# Designing a minibinder for an SCP2 domain-containing protein

Target sequence: MESCKERIGKEYRETIKDIRRVWRAYTERGDEEIYDYGLCFDFVPSEEPGEEPYFRWQLSWGGPSDEFRFFVGPDFSLYKVEYWFMDWFDGAKITLRGKDFELLAEIWEHFFKEIAKMDESVRGQLGEEEWW

Starting binder: NAAEEIERRLRREGAAGALEYVRETFGDDEESAREALRELLASNPALSMFVRAIMDALDRRNR

Computed backbone of the complex, before any changes:
């Protein structure tokens, strides 16, 4: 069985291609597929010192599972997006860059950010960035 | 009704418009907001991920 590290590249490219299609359909034609894309959107708080909290857009569950993780500051501005692919006790991630990051940032800004802002319990969890 | 208006705002103004309507209409009355969202979910399952995300955020807001 291939490792998640060996499998994630293909899964990532296929997923980004599909999300780009769905997002373009929404922004150009008002297509509503985006509203039911994936399984859930929720907040994952930090469990340990040095661990970053994030918002999770979970795409699949069971085995394997995949998700995007949105990392935001206290003002809900996005600074990092990761794609995670996990199967059993194995996992791998890709940090989004370039046009792929821009796609997910657009989706965050236009779609998920307002939902995230409704959850007041999140504000105490986001903390200040480490730039004093 | 509220569920229909949430859906109408969603189609015309996106997530921001729908959520603005929810805030303006229900304010602190989270139970009425949840009931309207439950009704929307039942009537239009194609919005299910979005509607559930909002309902979950409201549940945490009370904490």
């Amino acid at each position: 069985m291939e490792s998640c590290k060996e499998r994630i590249g293909k899964e990532y490219r296929e997923t980004i291609k599909d999300i780009r299609r769905v997002w373009r359909a929404y922004t150009e034609r008002g297509d509503e597929e985006i509203y039911d894309y994936g399984l859930c959107f929720d907040f994952v708080p930090s469990e340990e010192p040095g661990e970053e909290p994030y918002f999770r857009w979970q795409l699949s569950w069971g085995g394997p599972s995949d998700e995007f993780r949105f990392f935001v500051g206290p003002d809900f501005s996005l600074y990092k997006v990761e794609y995670w692919f996990m199967d059993w006790f194995d996992g791998a991630k890709i940090t989004l860059r370039g046009k792929d990051f821009e796609l997910l940032a657009e989706i965050w800004e236009h779609f998920f950010k307002e939902i995230a802002k409704m959850d007041e319990s999140v504000r105490g969890q986001l903390g200040e960035e480490e730039w004093w | 009704n509220a569920a229909e208006e949430i859906e109408r705002r969603l189609r015309r103004e996106g997530a921001a418009g729908a959520l603005e309507y929810v805030r303006e209409t229900f304010g602190d009355d989270e139970e009425s907001a949840r009931e309207a969202l439950r009704e929307l979910l039942a009537s239009n399952p194609a919005l299910s991920m979005f509607v559930r995300a909002i309902m979950d955020a409201l549940d945490r807001r009370n904490r």

All structures and binding outcomes here are computer predictions, not measurements.

## Design 1: M49I

Problem: What happens when isoleucine replaces M49 in the binder's helix 4?

Solution: The design ranks lower than the parent sequence. M49 packs against the target's Y35, D36, C40, F111 and F112, and forms backbone hydrogen bonds with Y35 and D36. The variant has no reliable pose, but isoleucine, branched next to the backbone, may fit this site poorly.

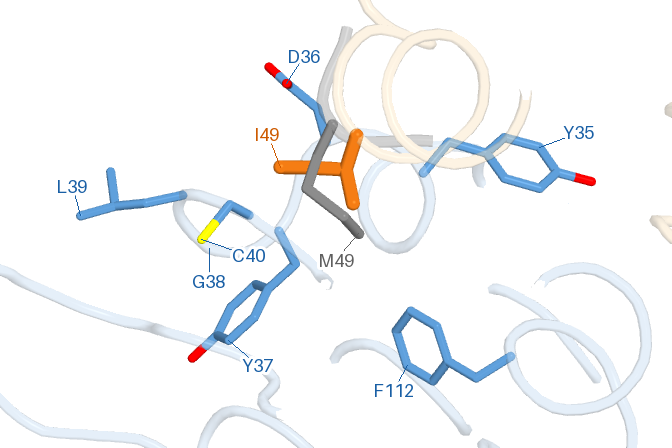
M49I, with the old side chain in gray, the new one in orange and target residues, including Y35, C40 and F112, in blue. These views use one predicted model apiece and draw its polar contacts as dashes; the text goes by what most predictions agree on, which may be fewer bonds.

## Design 2: M49E

Problem: How does glutamate fare at the same position?

Solution: Predicted affinity decreases sharply, and the model cannot place the binder with confidence. The swap probably pushes a negative charge into methionine's largely nonpolar surroundings, next to the target's acidic D36.

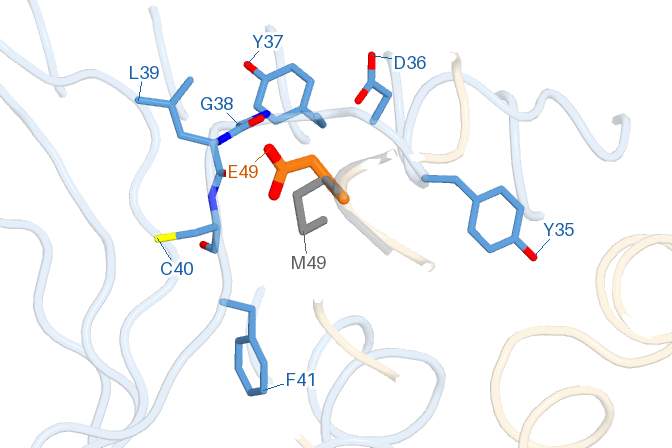
M49E, overlaid on the parent's pose, near target residues Y35, D36 and C40.

## Design 3: F50M

Problem: What follows from putting methionine at binder position 50, in helix 4?

Solution: The calculation disfavors it. F50 rests against the target's Y35, F111 and I115 and shares a backbone hydrogen bond with Y35. No dependable pose emerges for the variant, though a flexible chain plausibly fills this aromatic patch less well than a flat ring.

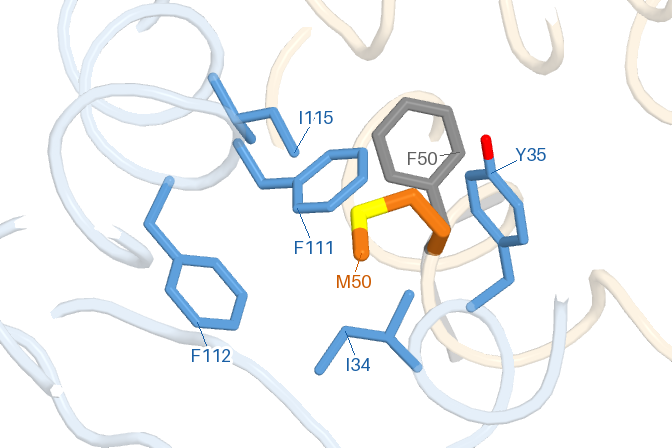
F50M beside target residues Y35, F111 and I115.

## Design 4: A53I

Problem: What does swapping A53 for isoleucine in the binder's helix 4 do?

Solution: It is predicted to destabilize the complex. Alanine's methyl group already reaches the target's F41 and I115, so a larger group may lack room. The variant's placement is too uncertain to confirm a clash.

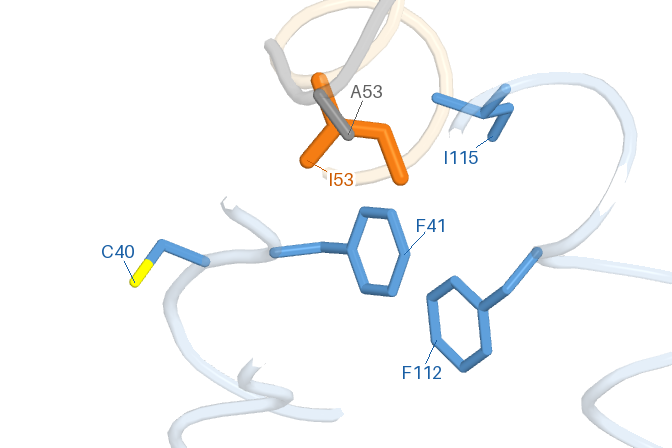
A53I with target residues C40, F41, F112 and I115.

## Design 5: L19F

Problem: How does phenylalanine compare with L19 in the binder's helix 2?

Solution: This design underperforms in silico. L19 lies against E114, I115 and M118 on a target helix. A rigid ring may be too bulky there, although the model offers no trustworthy pose to check.

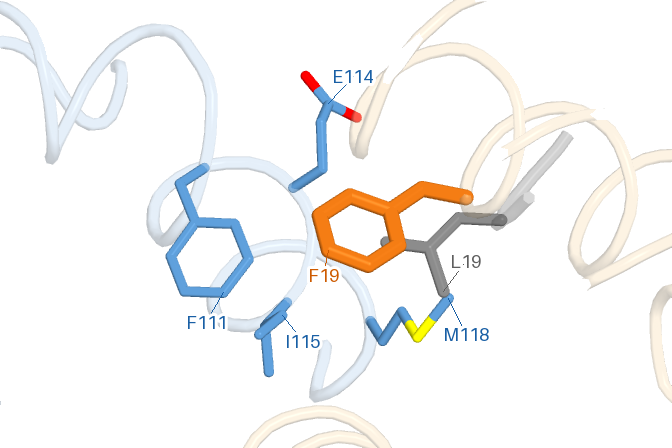
L19F next to target residues E114, I115 and M118.

## Design 6: R11M and F50V

Problem: What results from pairing R11M in the binder's helix 1 with F50V?

Solution: The pair ranks lower, and its binding mode is unresolved. Methionine cannot keep R11's salt bridge to the target's E32, and valine offers less surface than F50 to the target's Y35, F111 and I115. Either loss could be responsible.

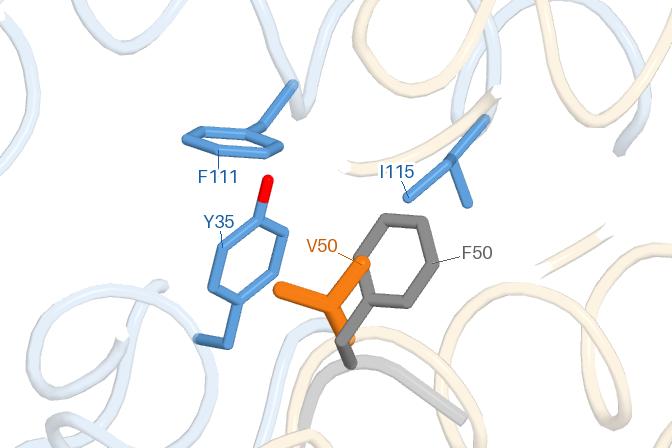
F50V among target residues Y35, F111 and I115.

## Design 7: A57E

Problem: What is the effect of glutamate at position 57 of the binder's helix 4?

Solution: Predicted affinity decreases. A57 only grazes the target's I115, M118 and D119. With no reliable new pose, one possible explanation is that a carboxylate sits badly between nonpolar side chains and another acid.

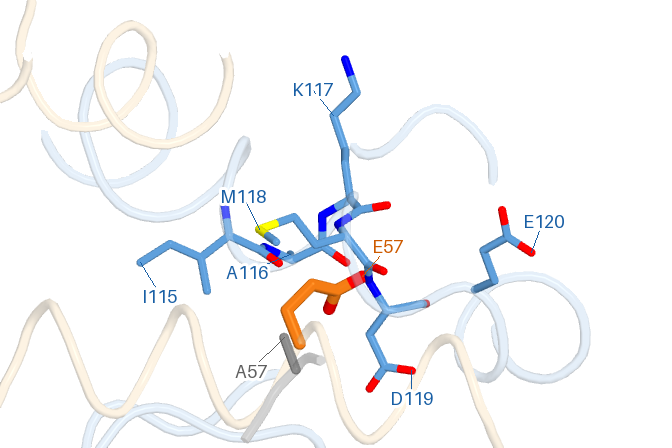
A57E, overlaid on the parent's pose, near target residues I115, M118 and D119.

## Design 8: M49K

Problem: How does the binder respond to lysine at position 49?

Solution: The calculation strongly disfavors the swap and settles on no clear pose. Lysine is long and flexible like methionine, but its charged tip would likely be costly to bury near the target's C40, F111 and F112.

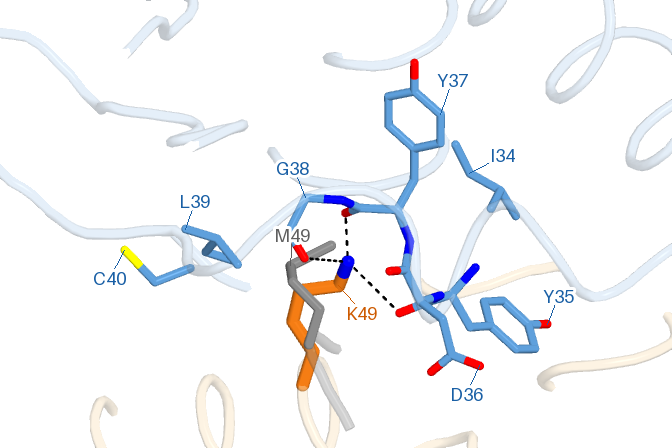
M49K near target residues Y35, D36 and C40.

## Design 9: M49R

Problem: And what about arginine in place of the binder's M49?

Solution: It ranks far lower than the parent sequence, again without a credible pose. Although the target's D36 is nearby, both positive residues fare as poorly as glutamate, suggesting that methionine's site resists charge of either sign.

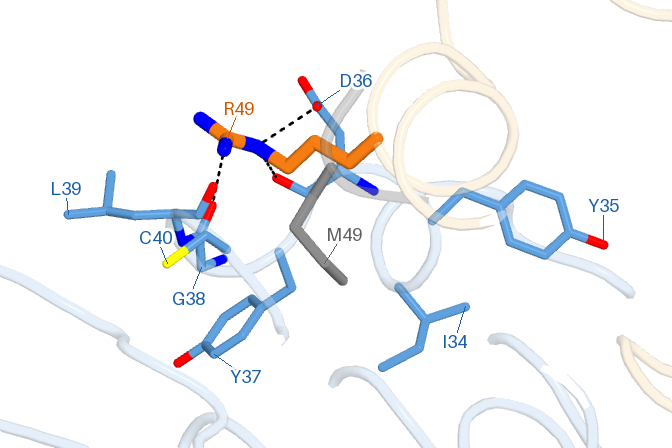
M49R alongside target residues Y35, D36 and C40.

## Design 10: F50W and R61V

Problem: What do F50W and R61V, both in the binder's helix 4, do together?

Solution: They are predicted to destabilize the complex, whose arrangement becomes uncertain. Tryptophan may crowd the target's Y35, F111 and I115, where F50 packs. Valine removes an arginine that merely brushes the target's M118, D119 and E120. The two effects cannot be separated.

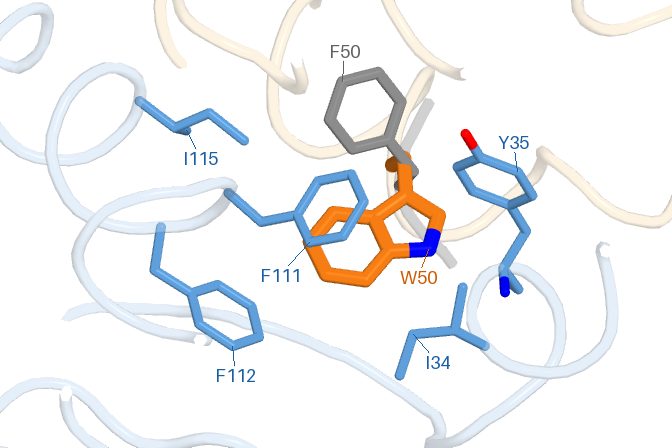
F50W with target residues Y35, F111 and I115.

## Design 11: A53L

Problem: How does leucine perform at binder position 53?

Solution: The design underperforms badly in silico and cannot be positioned reliably. Leucine and isoleucine both trail alanine, which suggests little space against the target's F41 and I115. The contacts do not explain why leucine costs more.

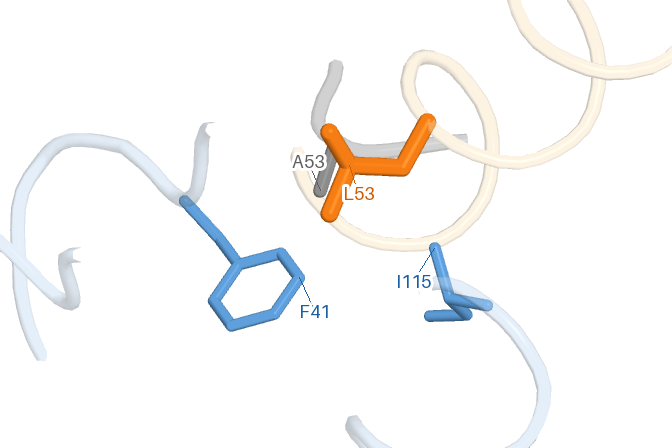
A53L beside target residues F41 and I115.

## Design 12: L10P and A57M

Problem: What happens when L10P in the binder's helix 1 accompanies A57M?

Solution: Predicted affinity decreases steeply, leaving no dependable pose. Proline could distort the helix that holds L10 against the target's Y35, while methionine adds bulk where A57 lightly touches the target's I115, M118 and D119. This design alone cannot assign the blame.

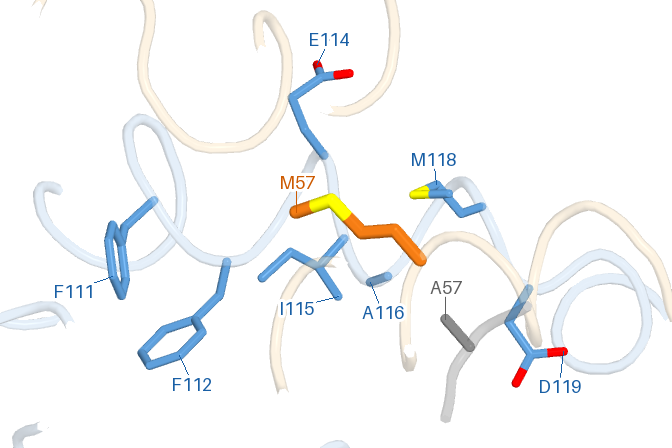
A57M, overlaid on the parent's pose, near target residues I115, M118 and D119.

## Design 13: P45E and F50E

Problem: What comes of glutamates at both P45, in a binder loop, and F50?

Solution: The combination is heavily disfavored by the calculation, and its pose is uncertain. P45 makes only marginal contact with the target's D36, whereas F50 nestles among the target's Y35, F111 and I115. Charge in that nonpolar patch is a likely cost, but the loop swap may contribute too.

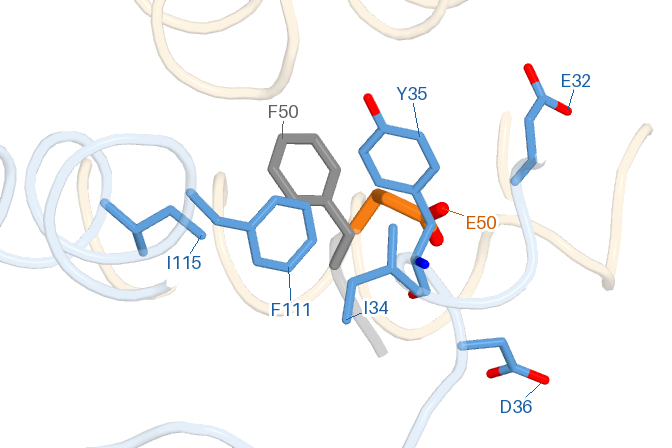
F50E, overlaid on the parent's pose, near target residues Y35, F111 and I115.

## Design 14: R23N

Problem: How does asparagine compare with R23 in the binder's helix 2?

Solution: The ranking is essentially unchanged, and the parent sequence stays. R23's salt bridge to the target's E114 disappears, and N23 just skims the target's M118. That ion pair seems to add little, perhaps because water competes for both charges.

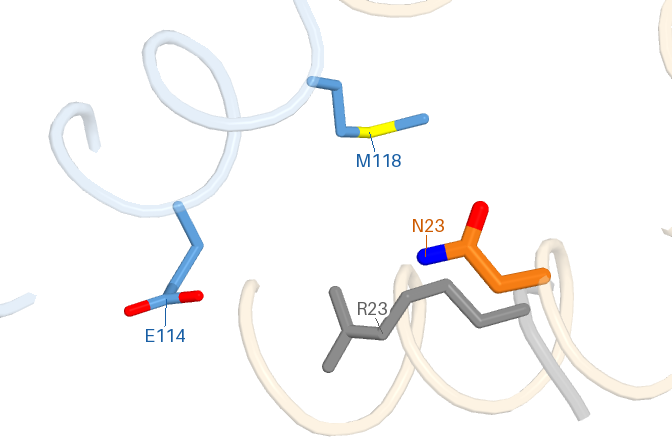
R23N with target residues E114 and M118.

## Design 15: L10P

Problem: What does the binder's L10P swap do on its own?

Solution: It is predicted to destabilize the complex severely, and no convincing pose remains. Proline lacks the amide hydrogen needed within a helix, so it may disrupt helix 1 as well as leucine's packing on the target's Y35. This swap could account for design 12, leaving the effect of A57M unknown.

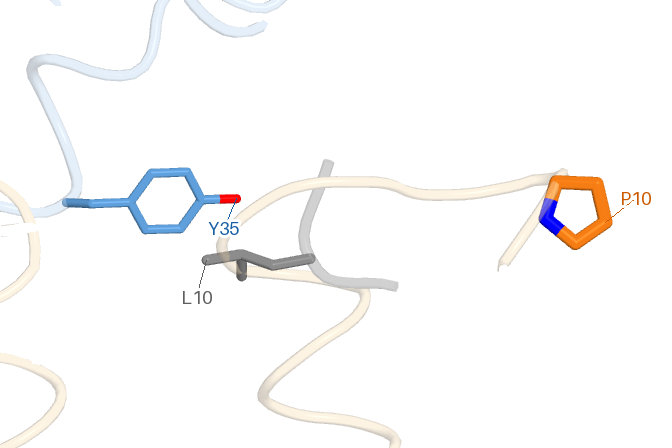
L10P, overlaid on the parent's pose, near the target's Y35.

## Design 16: A46G

Problem: What happens with glycine at position 46, in the loop before the binder's helix 4?

Solution: The design ranks far higher and becomes the parent sequence. Alanine and glycine both make only glancing contact with the target's E32, Y35 and D36, so these contacts do not explain the gain. Glycine allows backbone angles that alanine finds costly, which might help the loop position helix 4.

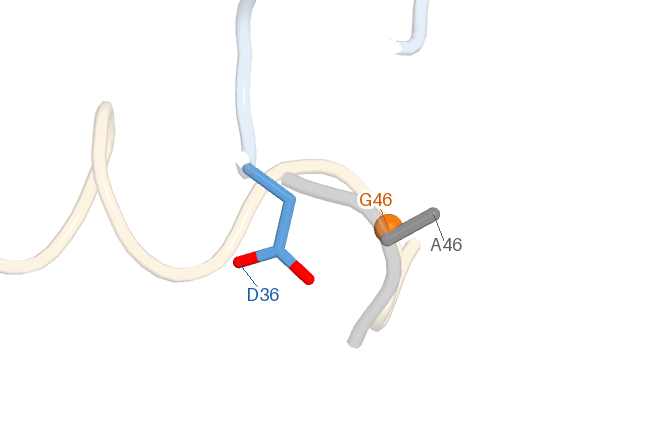
A46G near the target's D36.

## Design 17: L19V

Problem: With G46 in place, how does valine fare at binder position 19?

Solution: Predicted affinity increases, and the swap carries forward. In the parent sequence, L19 packs on the target's E114 and I115; V19 instead meets E114 and M118. The binder also gains a backbone hydrogen bond from A15 to the target's Y35 and regains one from S48 to the target's D36. A smaller side chain may let the binder seat more closely, consistent with the earlier drop for phenylalanine.

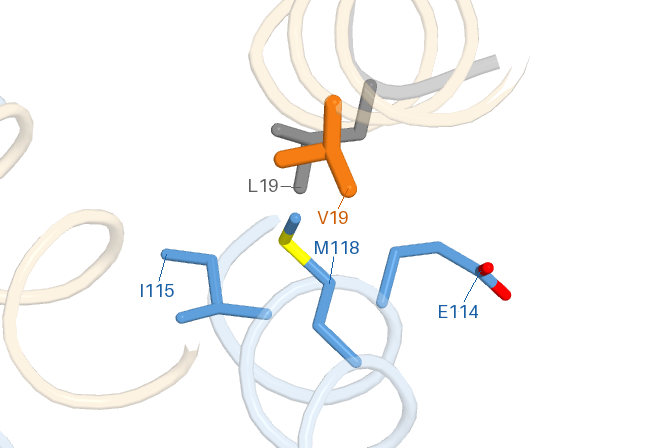
L19V against target residues E114, I115 and M118.

## Design 18: M49L

Problem: What does leucine at position 49 do to the binder carrying G46 and V19?

Solution: It performs about equally in silico and is not adopted. L49 keeps the backbone hydrogen bond with the target's Y35 and the packing on its D36, Y37, C40, F111 and F112, but loses the packing on Y35 and the hydrogen bond to D36. Elsewhere, the binder's V19 reaches the target's I115, while A15 loses its bond to Y35.

Leucine, like methionine, is nonpolar and unbranched next to the backbone, which may explain why it is tolerated. Isoleucine was tried in an earlier parent, however, so that comparison is imperfect.

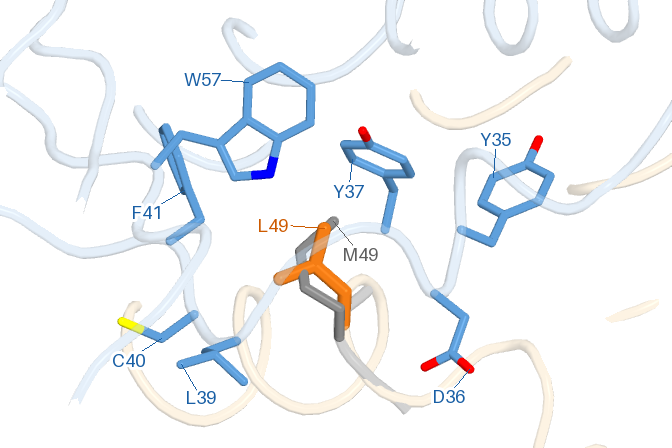
M49L among target residues Y35, D36, Y37, C40 and W57.

## Design 19: A15P and D56N

Problem: What follows from combining A15P in the binder's helix 2 with D56N in helix 4?

Solution: The pair outperforms the parent sequence in silico, and both swaps are kept. P15 retains alanine's packing on the target's F111 but loses the backbone hydrogen bond to Y35. Proline is often tolerated near the start of a helix, where this one sits. D56 only brushes the target's F41, whereas N56 hydrogen bonds to the F41 backbone and packs on the target's D42. A neutral amide can donate a hydrogen bond and avoids repelling that acid.

The binder's M49 also adds packing on the target's G38 and W57 while losing its hydrogen bond to D36, and V19 gains the target's I115. Neither swap is tested alone, so the credit belongs to the pair.

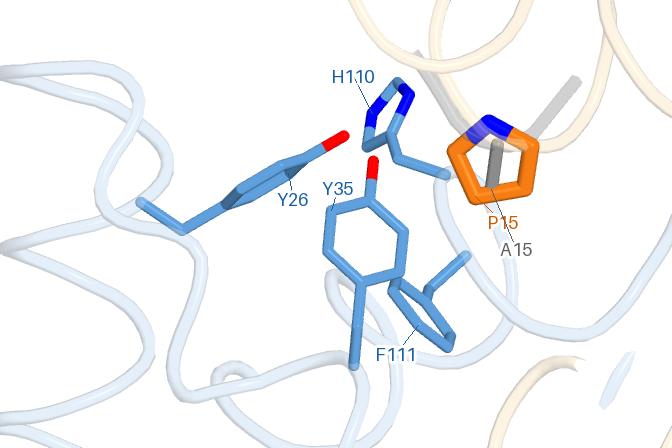
A15P near target residues Y26, Y35, H110 and F111.

## The final binder

Design 19 is the best overall. It carries A15P, L19V, A46G and D56N, ranks far higher than the starting binder and has a confidently predicted interface.

Final sequence: NAAEEIERRLRREGPAGAVEYVRETFGDDEESAREALRELLASNPGLSMFVRAIMNALDRRNR

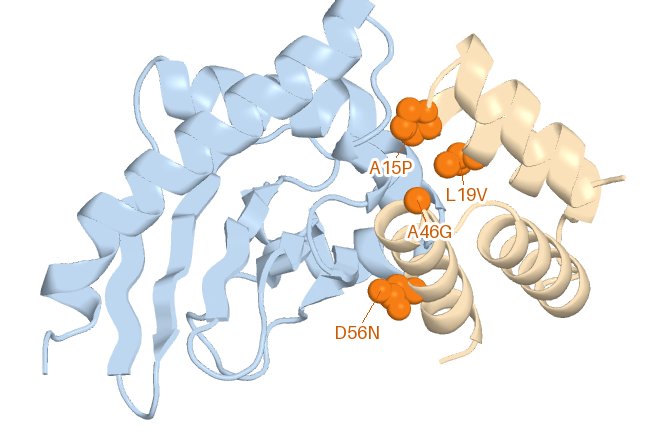
The whole final complex, with the target in pale blue, the binder in pale orange and side chains that differ from the start as orange spheres.

## What this target wants from a binder

The predictions favor a nonpolar core on the binder's helix 4. Position 49 suits methionine or leucine, reaching the target's C40, F111 and F112. Position 50 does best with phenylalanine against the target's Y35, F111 and I115, and both positions make backbone hydrogen bonds with Y35. Position 53 favors a small alanine against the target's F41 and I115. The binder's I54, A57 and L58 extend this surface over the target's M118.

Around that core, the calculation prefers glycine at binder position 46, compact valine at 19, and P15 together with N56. In the final model, the binder's R52, N56 and R60 hydrogen bond to the target's strand backbone at L39, F41 and F43, respectively. The binder's R11 pairs with the target's E32, though its value is not tested alone, while the salt bridge from R23 appears dispensable.

On these predictions, the binder should avoid charge or isoleucine at 49, methionine at 50, bulky side chains at 53, phenylalanine at 19, glutamate at 57 and proline at 10.